A binder at this site has to handle mixed chemistry: hydrophobic side chains sit beside charged ones, and a stretch of exposed backbone offers hydrogen bonds to anything that can line up against it. The target is a bacterial protein annotated as a putative heavy-metal chelation domain-containing protein, and the binder is a 75-residue minibinder. Every structure and outcome here is a computational prediction, with no assay behind it.

Target sequence: MSLLEEAREKLRVIIDEAGLHSGEAIDIVSTRDLTAKEAIGRPDRTDFPLLKGKEVMMQATYRDCVGQAFTDQPAQFHGTLEEVLRLTFDTNHNRAVFVATLNAVMRYLGKVQGTDHCKDKEPRLCARQLPEYITQHYGQPKIAFVGYQPAMIEELVKHFKIKVSDLDPDNIGREKLGVLISGPDNTAKNIDWADIVLTTGTVLVNDTLAELERGKPVIFYGVTIAGLAALFSLPRVCFYGR

Starting binder: MEIRYYSFEELKKKLSPEAIARVKKVLKRIKKSGLPAKFKFALSKRKDKDYYQLFVYYEFPNGPKFAIFLRVRKR

Each variant is built on the best design so far, called the reference, and compared with it.

## Variant 1: S44L and F66T

In the starting binder, Ser44 on the first strand only grazes the target's Glu6, while Phe66 on the third strand rests against the target's Tyr138 and Pro217. With both changed, binding is predicted to strengthen, and this variant becomes the reference.

Leu44 reaches the target's Leu3, Glu6 and Phe232, plausibly covering hydrophobic surface that serine left open. Thr66 keeps Pro217, and the binder's Pro64 picks up Tyr138. The salt bridge to the target's Glu213 passes from the binder's Arg71 to Arg46. Neither change can be credited alone.

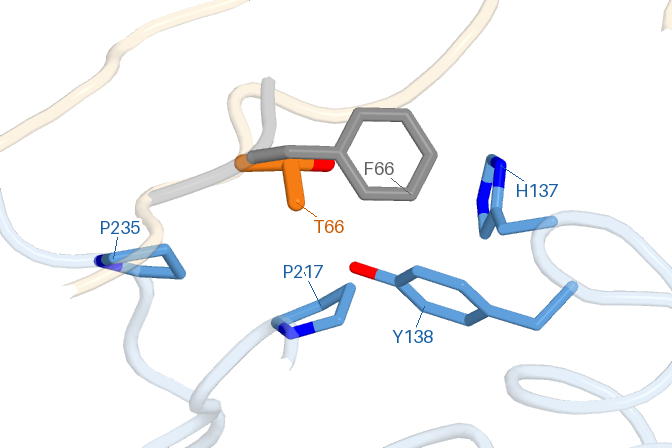
F66T beside the target's His137, Tyr138, Pro217 and Pro235, with the old side chain gray, the new one orange and target residues blue. In every panel, a dashed line is a polar contact in that particular model; the description keeps to bonds found in a majority of the models.

## Variant 2: L44F and F69Y

Binder Leu44 touches the target's Leu3, Glu6 and Phe232. Phe69, on the third strand, nestles among the target's Leu212, Glu213, Val218, Phe220 and Leu234, and its backbone hydrogen-bonds to Arg214 and Gly215. The modelled interaction gets weaker, so the reference stays.

Phe44 loses Leu3, and Tyr69 loses Leu212 while keeping the backbone bonds. A rigid ring may fit poorly at 44, or a hydroxyl may be unwelcome in the largely hydrophobic pocket around 69.

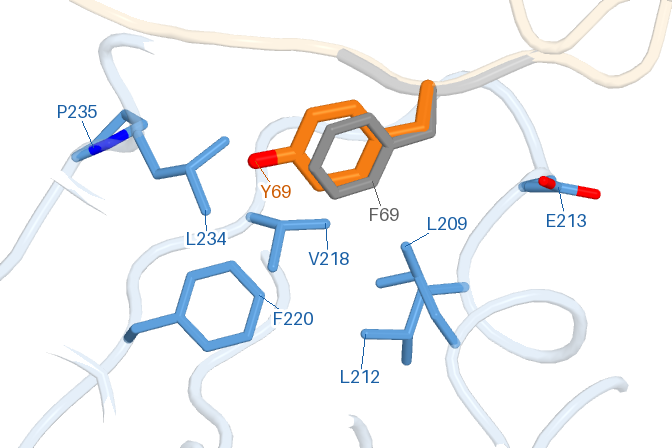
F69Y among the target's Leu209, Leu212, Glu213, Val218 and Phe220.

## Variant 3: P64I and K65F

These changes share a binder loop. Pro64 lies against the target's His137 and Tyr138, and Lys65 brushes Tyr138, Ser233 and Pro235. By the model, the variant is far less likely to bind, and it is set aside.

Ile64 retains only His137, and Phe65 settles on Ser233. Proline restricts the backbone, so removing it may loosen the loop, and a small polar serine offers phenylalanine little in return.

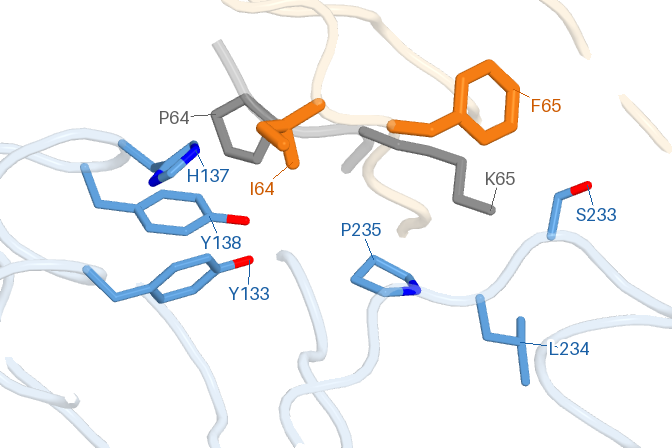
P64I and K65F near the target's His137, Tyr138, Ser233 and Pro235.

## Variant 4: K45S and Y57L

Lys45, in a binder loop, leans on the target's Met1. Tyr57, on the second strand, contacts the target's Phe232 and Ser233 and hydrogen-bonds to the Phe232 backbone. The pair is predicted to strengthen binding and is carried forward.

Ser45 stays against Met1, forms a backbone-to-backbone hydrogen bond with it, and also bonds to the backbone of Ser2. Leu57 keeps only Ser233. A small residue at 45 may let the loop approach the target's N-terminus more closely, though the two changes are not separated here.

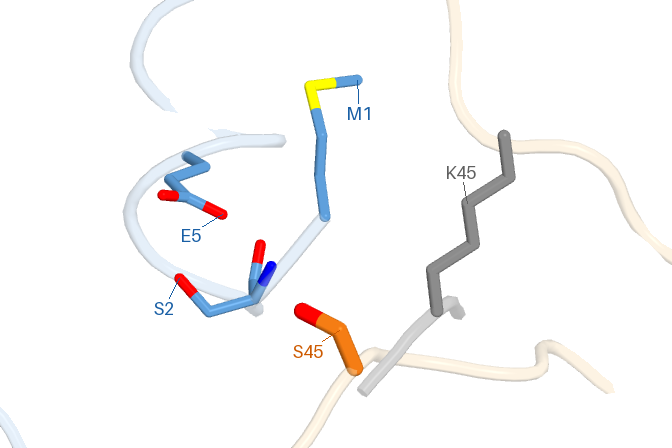
K45S next to the target's Met1, Ser2 and Glu5.

## Variant 5: L57Y and F69H

Binder Leu57 touches the target's Ser233. In the current reference, Phe69 sits against the target's Leu209, Glu213 and Phe220, with its backbone bonds intact. Predicted binding weakens sharply, and both changes are dropped.

The model cannot place this binder with confidence, so there are no new contacts to read. Earlier designs bind in the model with Tyr57, which casts suspicion on histidine, a smaller and more polar ring than phenylalanine.

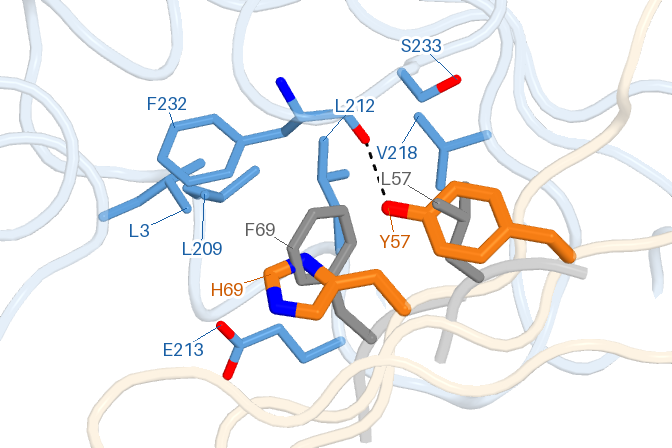
F69H and L57Y with the target's Leu209, Leu212, Glu213, Phe232 and Ser233.

## Variant 6: L57Q and L70G

Here the change at Leu57, the binder's contact with the target's Ser233, comes with one at Leu70, a third-strand residue lying against the target's Arg214. The result is less likely to bind, by the model, and the reference holds.

The binder adopts a different pose, in which Gln57 has no lasting partner and Gly70 just skims the target's Glu213. Glycine removes a side chain and tends to destabilize strands, which could contribute to the shift.

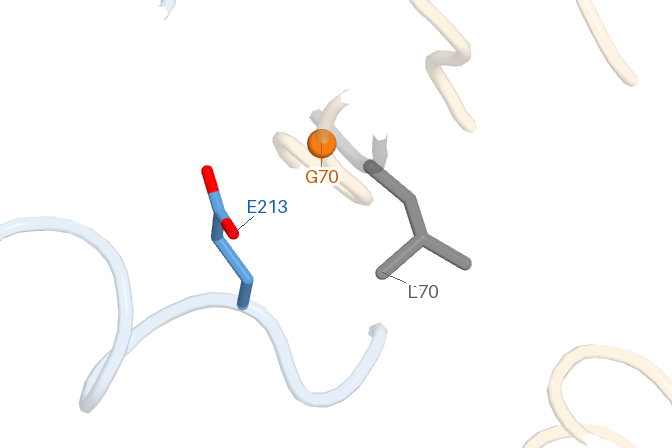
L70G near the target's Glu213, with the old binder laid onto the new pose.

## Variant 7: R46Q and K65Y

Both changes remove a positive charge from a binder loop. Arg46 forms a salt bridge with the target's Glu213, and Lys65 now hydrogen-bonds to the target's Ser233. The modelled interaction gets much weaker, and neither change is kept.

No reliable pose emerges. Glutamine cannot replace the charge pairing, and tyrosine may be too bulky at 65, but their shares of the loss are unknown.

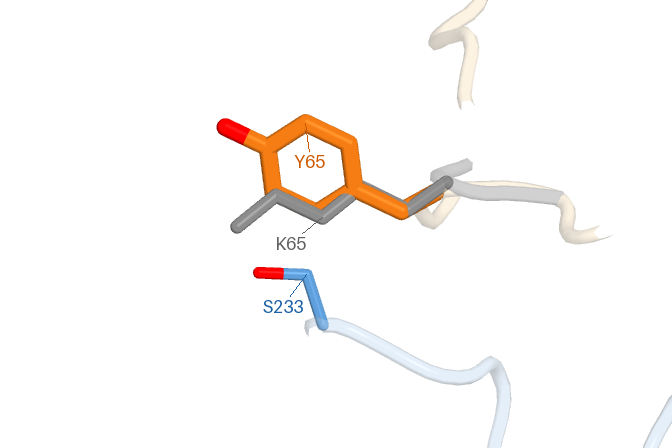
K65Y beside the target's Ser233.

## Variant 8: S45R

Binder Ser45 hydrogen-bonds to the backbone of the target's Met1 and Ser2. Changing it alone is predicted to weaken binding greatly, so serine stays.

Arg45 keeps the backbone bond to Met1 but loses the rest. Its neighbors also give up their salt bridges, Arg46 to the target's Glu213 and Lys47 to Asp207, although the binder's Arg71 regains Glu213. A long side chain here appears to disturb the whole loop, consistent with the earlier gain when lysine was replaced.

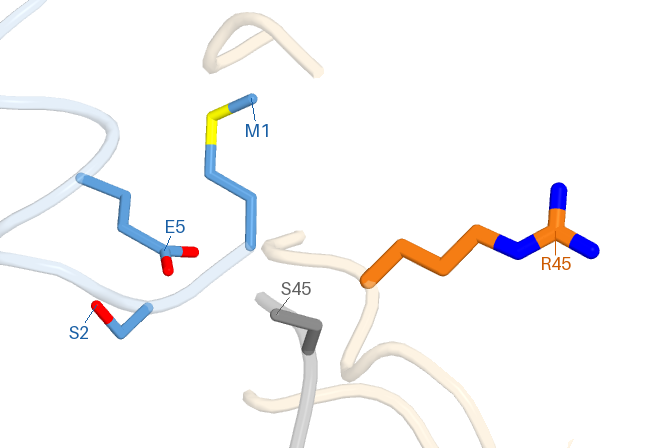
S45R alongside the target's Met1, Ser2 and Glu5.

## Variant 9: L57Y and P64L

This variant restores the original tyrosine at 57, where binder Leu57 meets the target's Ser233, and replaces Pro64, which contacts the target's His137 and Tyr138. It is less likely to bind, by the model, and is discarded.

Tyr57 recovers its hydrogen bond to the Phe232 backbone, and Leu64 trades Tyr138 for Tyr133. Meanwhile the binder's Ser45 lets go of the target's Met1 and Ser2. The recovered bond apparently does not offset these losses.

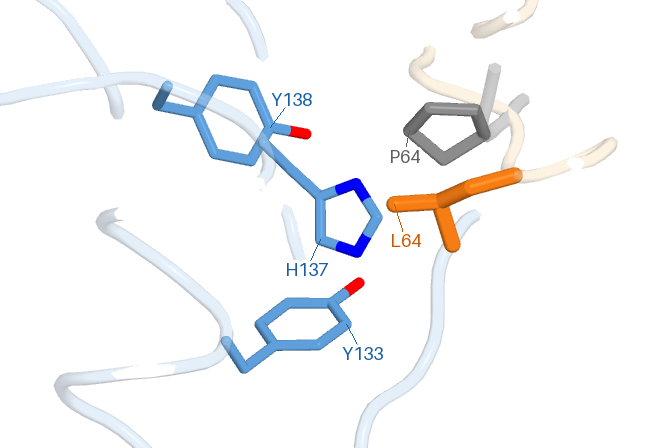
P64L against the target's Tyr133, His137 and Tyr138.

## Variant 10: E2Y and P64I

Glu2, near the binder's N-terminus, has no consistent contact with the target, whereas Pro64 rests on the target's His137 and Tyr138. Together the changes bring a large drop in predicted binding, leaving the reference in place.

Tyr2 does find partners, touching the target's Val13 and hydrogen-bonding to Glu17. But Ile64 loses Tyr138, and the binder's Ser45 loses its bond to Ser2. Every replacement of Pro64 has forfeited Tyr138 and accompanied a decline, which suggests that proline matters, although it is never changed alone.

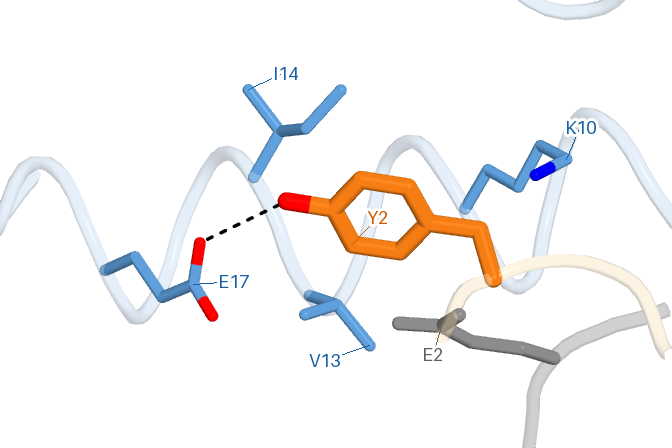
E2Y near the target's Lys10, Val13, Ile14 and Glu17.

## Variant 11: I68V

Ile68, on the binder's third strand, lies across the target's Gly215, Lys216 and Pro217. Shortening it to valine leaves predicted binding essentially unchanged, and the reference keeps isoleucine.

Val68 reaches the same residues. Both side chains are hydrophobic, branched and comfortable in strands, so the extra carbon seems dispensable.

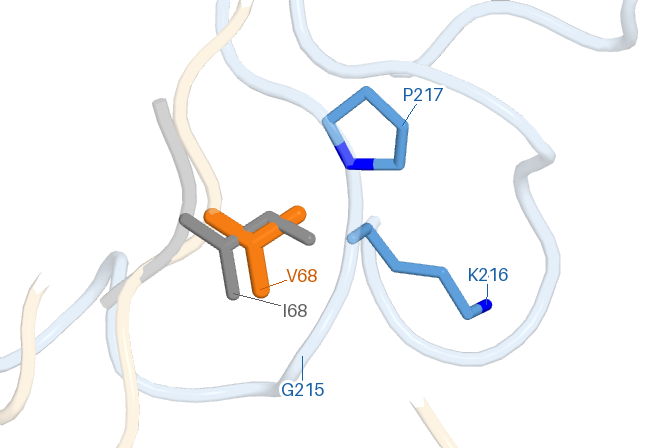
I68V over the target's Gly215, Lys216 and Pro217.

## Variant 12: K47H and I68S

The binder's loop residue Lys47 pairs with the target's Asp207, and Ile68 covers the target's Gly215 through Pro217. The model finds this variant much less likely to bind, and it goes no further.

His47, shorter and mostly uncharged, holds no stable contact. Ser68 touches only Gly215, lacking the hydrophobic bulk that valine preserved. Either loss could explain the decline.

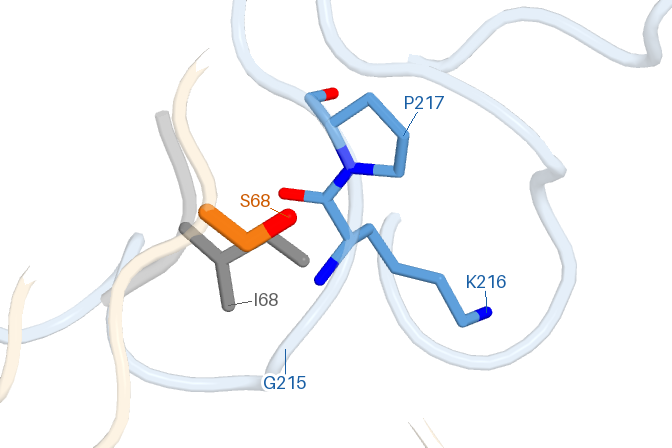
I68S by the target's Gly215, Lys216 and Pro217.

## Variant 13: R46D

This change reverses the charge of binder Arg46, the salt-bridge partner of the target's Glu213. The modelled interaction weakens, so arginine remains.

Asp46 puts a negative charge close to Glu213, and the binder's Ser45 loses its bond to the target's Ser2. With just one change involved, swapping attraction for repulsion is the likely cause.

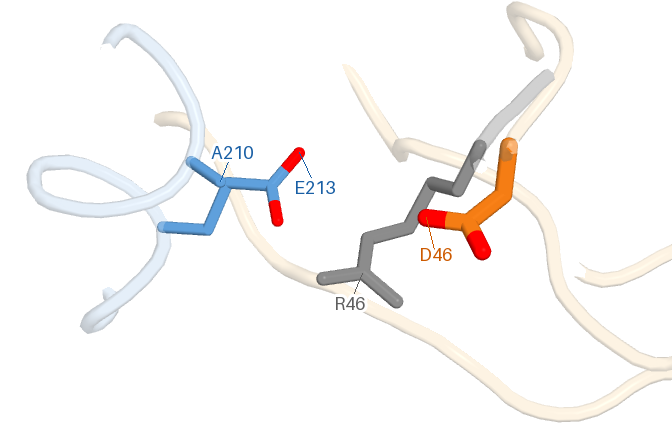
R46D near the target's Ala210 and Glu213.

## Variant 14: R46E and F69Y

Binder Arg46 pairs with the target's Glu213, and Phe69 contacts that same glutamate along with Leu209 and Phe220. Changing both is predicted to weaken binding severely, and the reference is unchanged.

The model gives no trustworthy placement. Charge repulsion at 46 and a hydroxyl in the pocket at 69 may compound each other, as both resemble changes in earlier weakened variants.

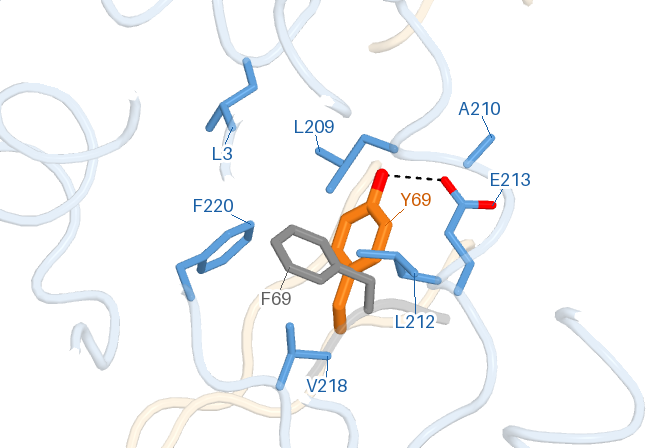
F69Y with the target's Leu209, Leu212, Glu213, Val218 and Phe220.

## Variant 15: A67V

Ala67, on the binder's third strand, makes a backbone hydrogen bond with the target's Val218 and touches Pro235. With valine there, the modelled interaction gets stronger, and the change is kept.

Val67 preserves the backbone bond and the Pro235 contact while adding packing against Val218 and Leu234. It probably fills hydrophobic space that alanine left empty, and its preference for strands may also help.

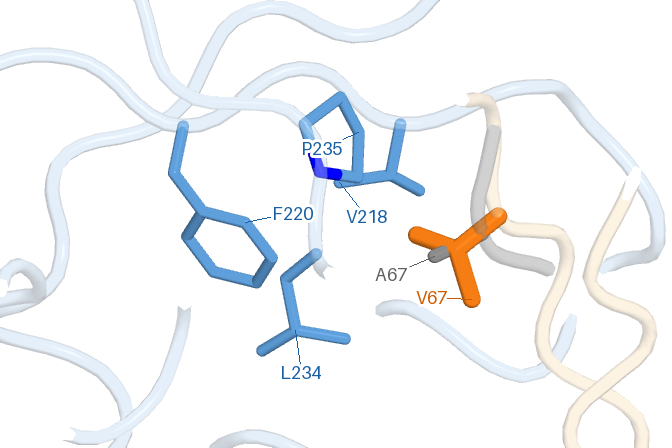
A67V among the target's Val218, Phe220, Leu234 and Pro235.

## The resulting design

The best design overall is variant 15, which carries S44L, K45S, Y57L, F66T and A67V. By the model, it is far more likely to bind than the starting design, and its interface is predicted with confidence.

Final binder: MEIRYYSFEELKKKLSPEAIARVKKVLKRIKKSGLPAKFKFALLSRKDKDYYQLFVLYEFPNGPKTVIFLRVRKR

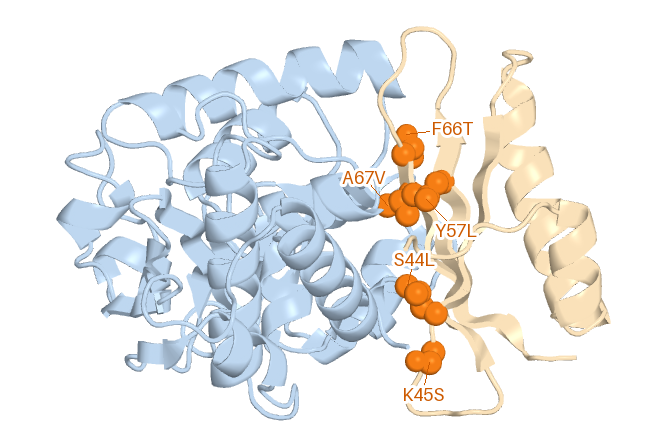
The final complex, with the target pale blue, the binder pale orange and the side chains that differ from the start as orange spheres.

## What this target wants

The predictions favor a binder strand that hydrogen-bonds to the target backbone at Arg214, Gly215 and Val218, and carries well-fitted hydrophobic side chains. That means valine at binder position 67, isoleucine or valine at 68, and phenylalanine at 69, facing the target's Leu209, Leu212 and Phe220.

In the neighboring binder loop, they favor a small serine at 45 against the target's N-terminus and a positive arginine at 46 opposite Glu213. Support is less direct for Leu44 on the target's Leu3, Lys47 opposite Asp207, Pro64 and Thr66 beside Tyr138, and leucine at 57, since these were only changed in pairs.

The clearest things to avoid, by the model, are arginine at 45 and a negative charge at 46. Polar rings at 69, aromatics at 65, serine at 68, glycine at 70 and replacements for Pro64 also appear only in variants predicted to bind more weakly.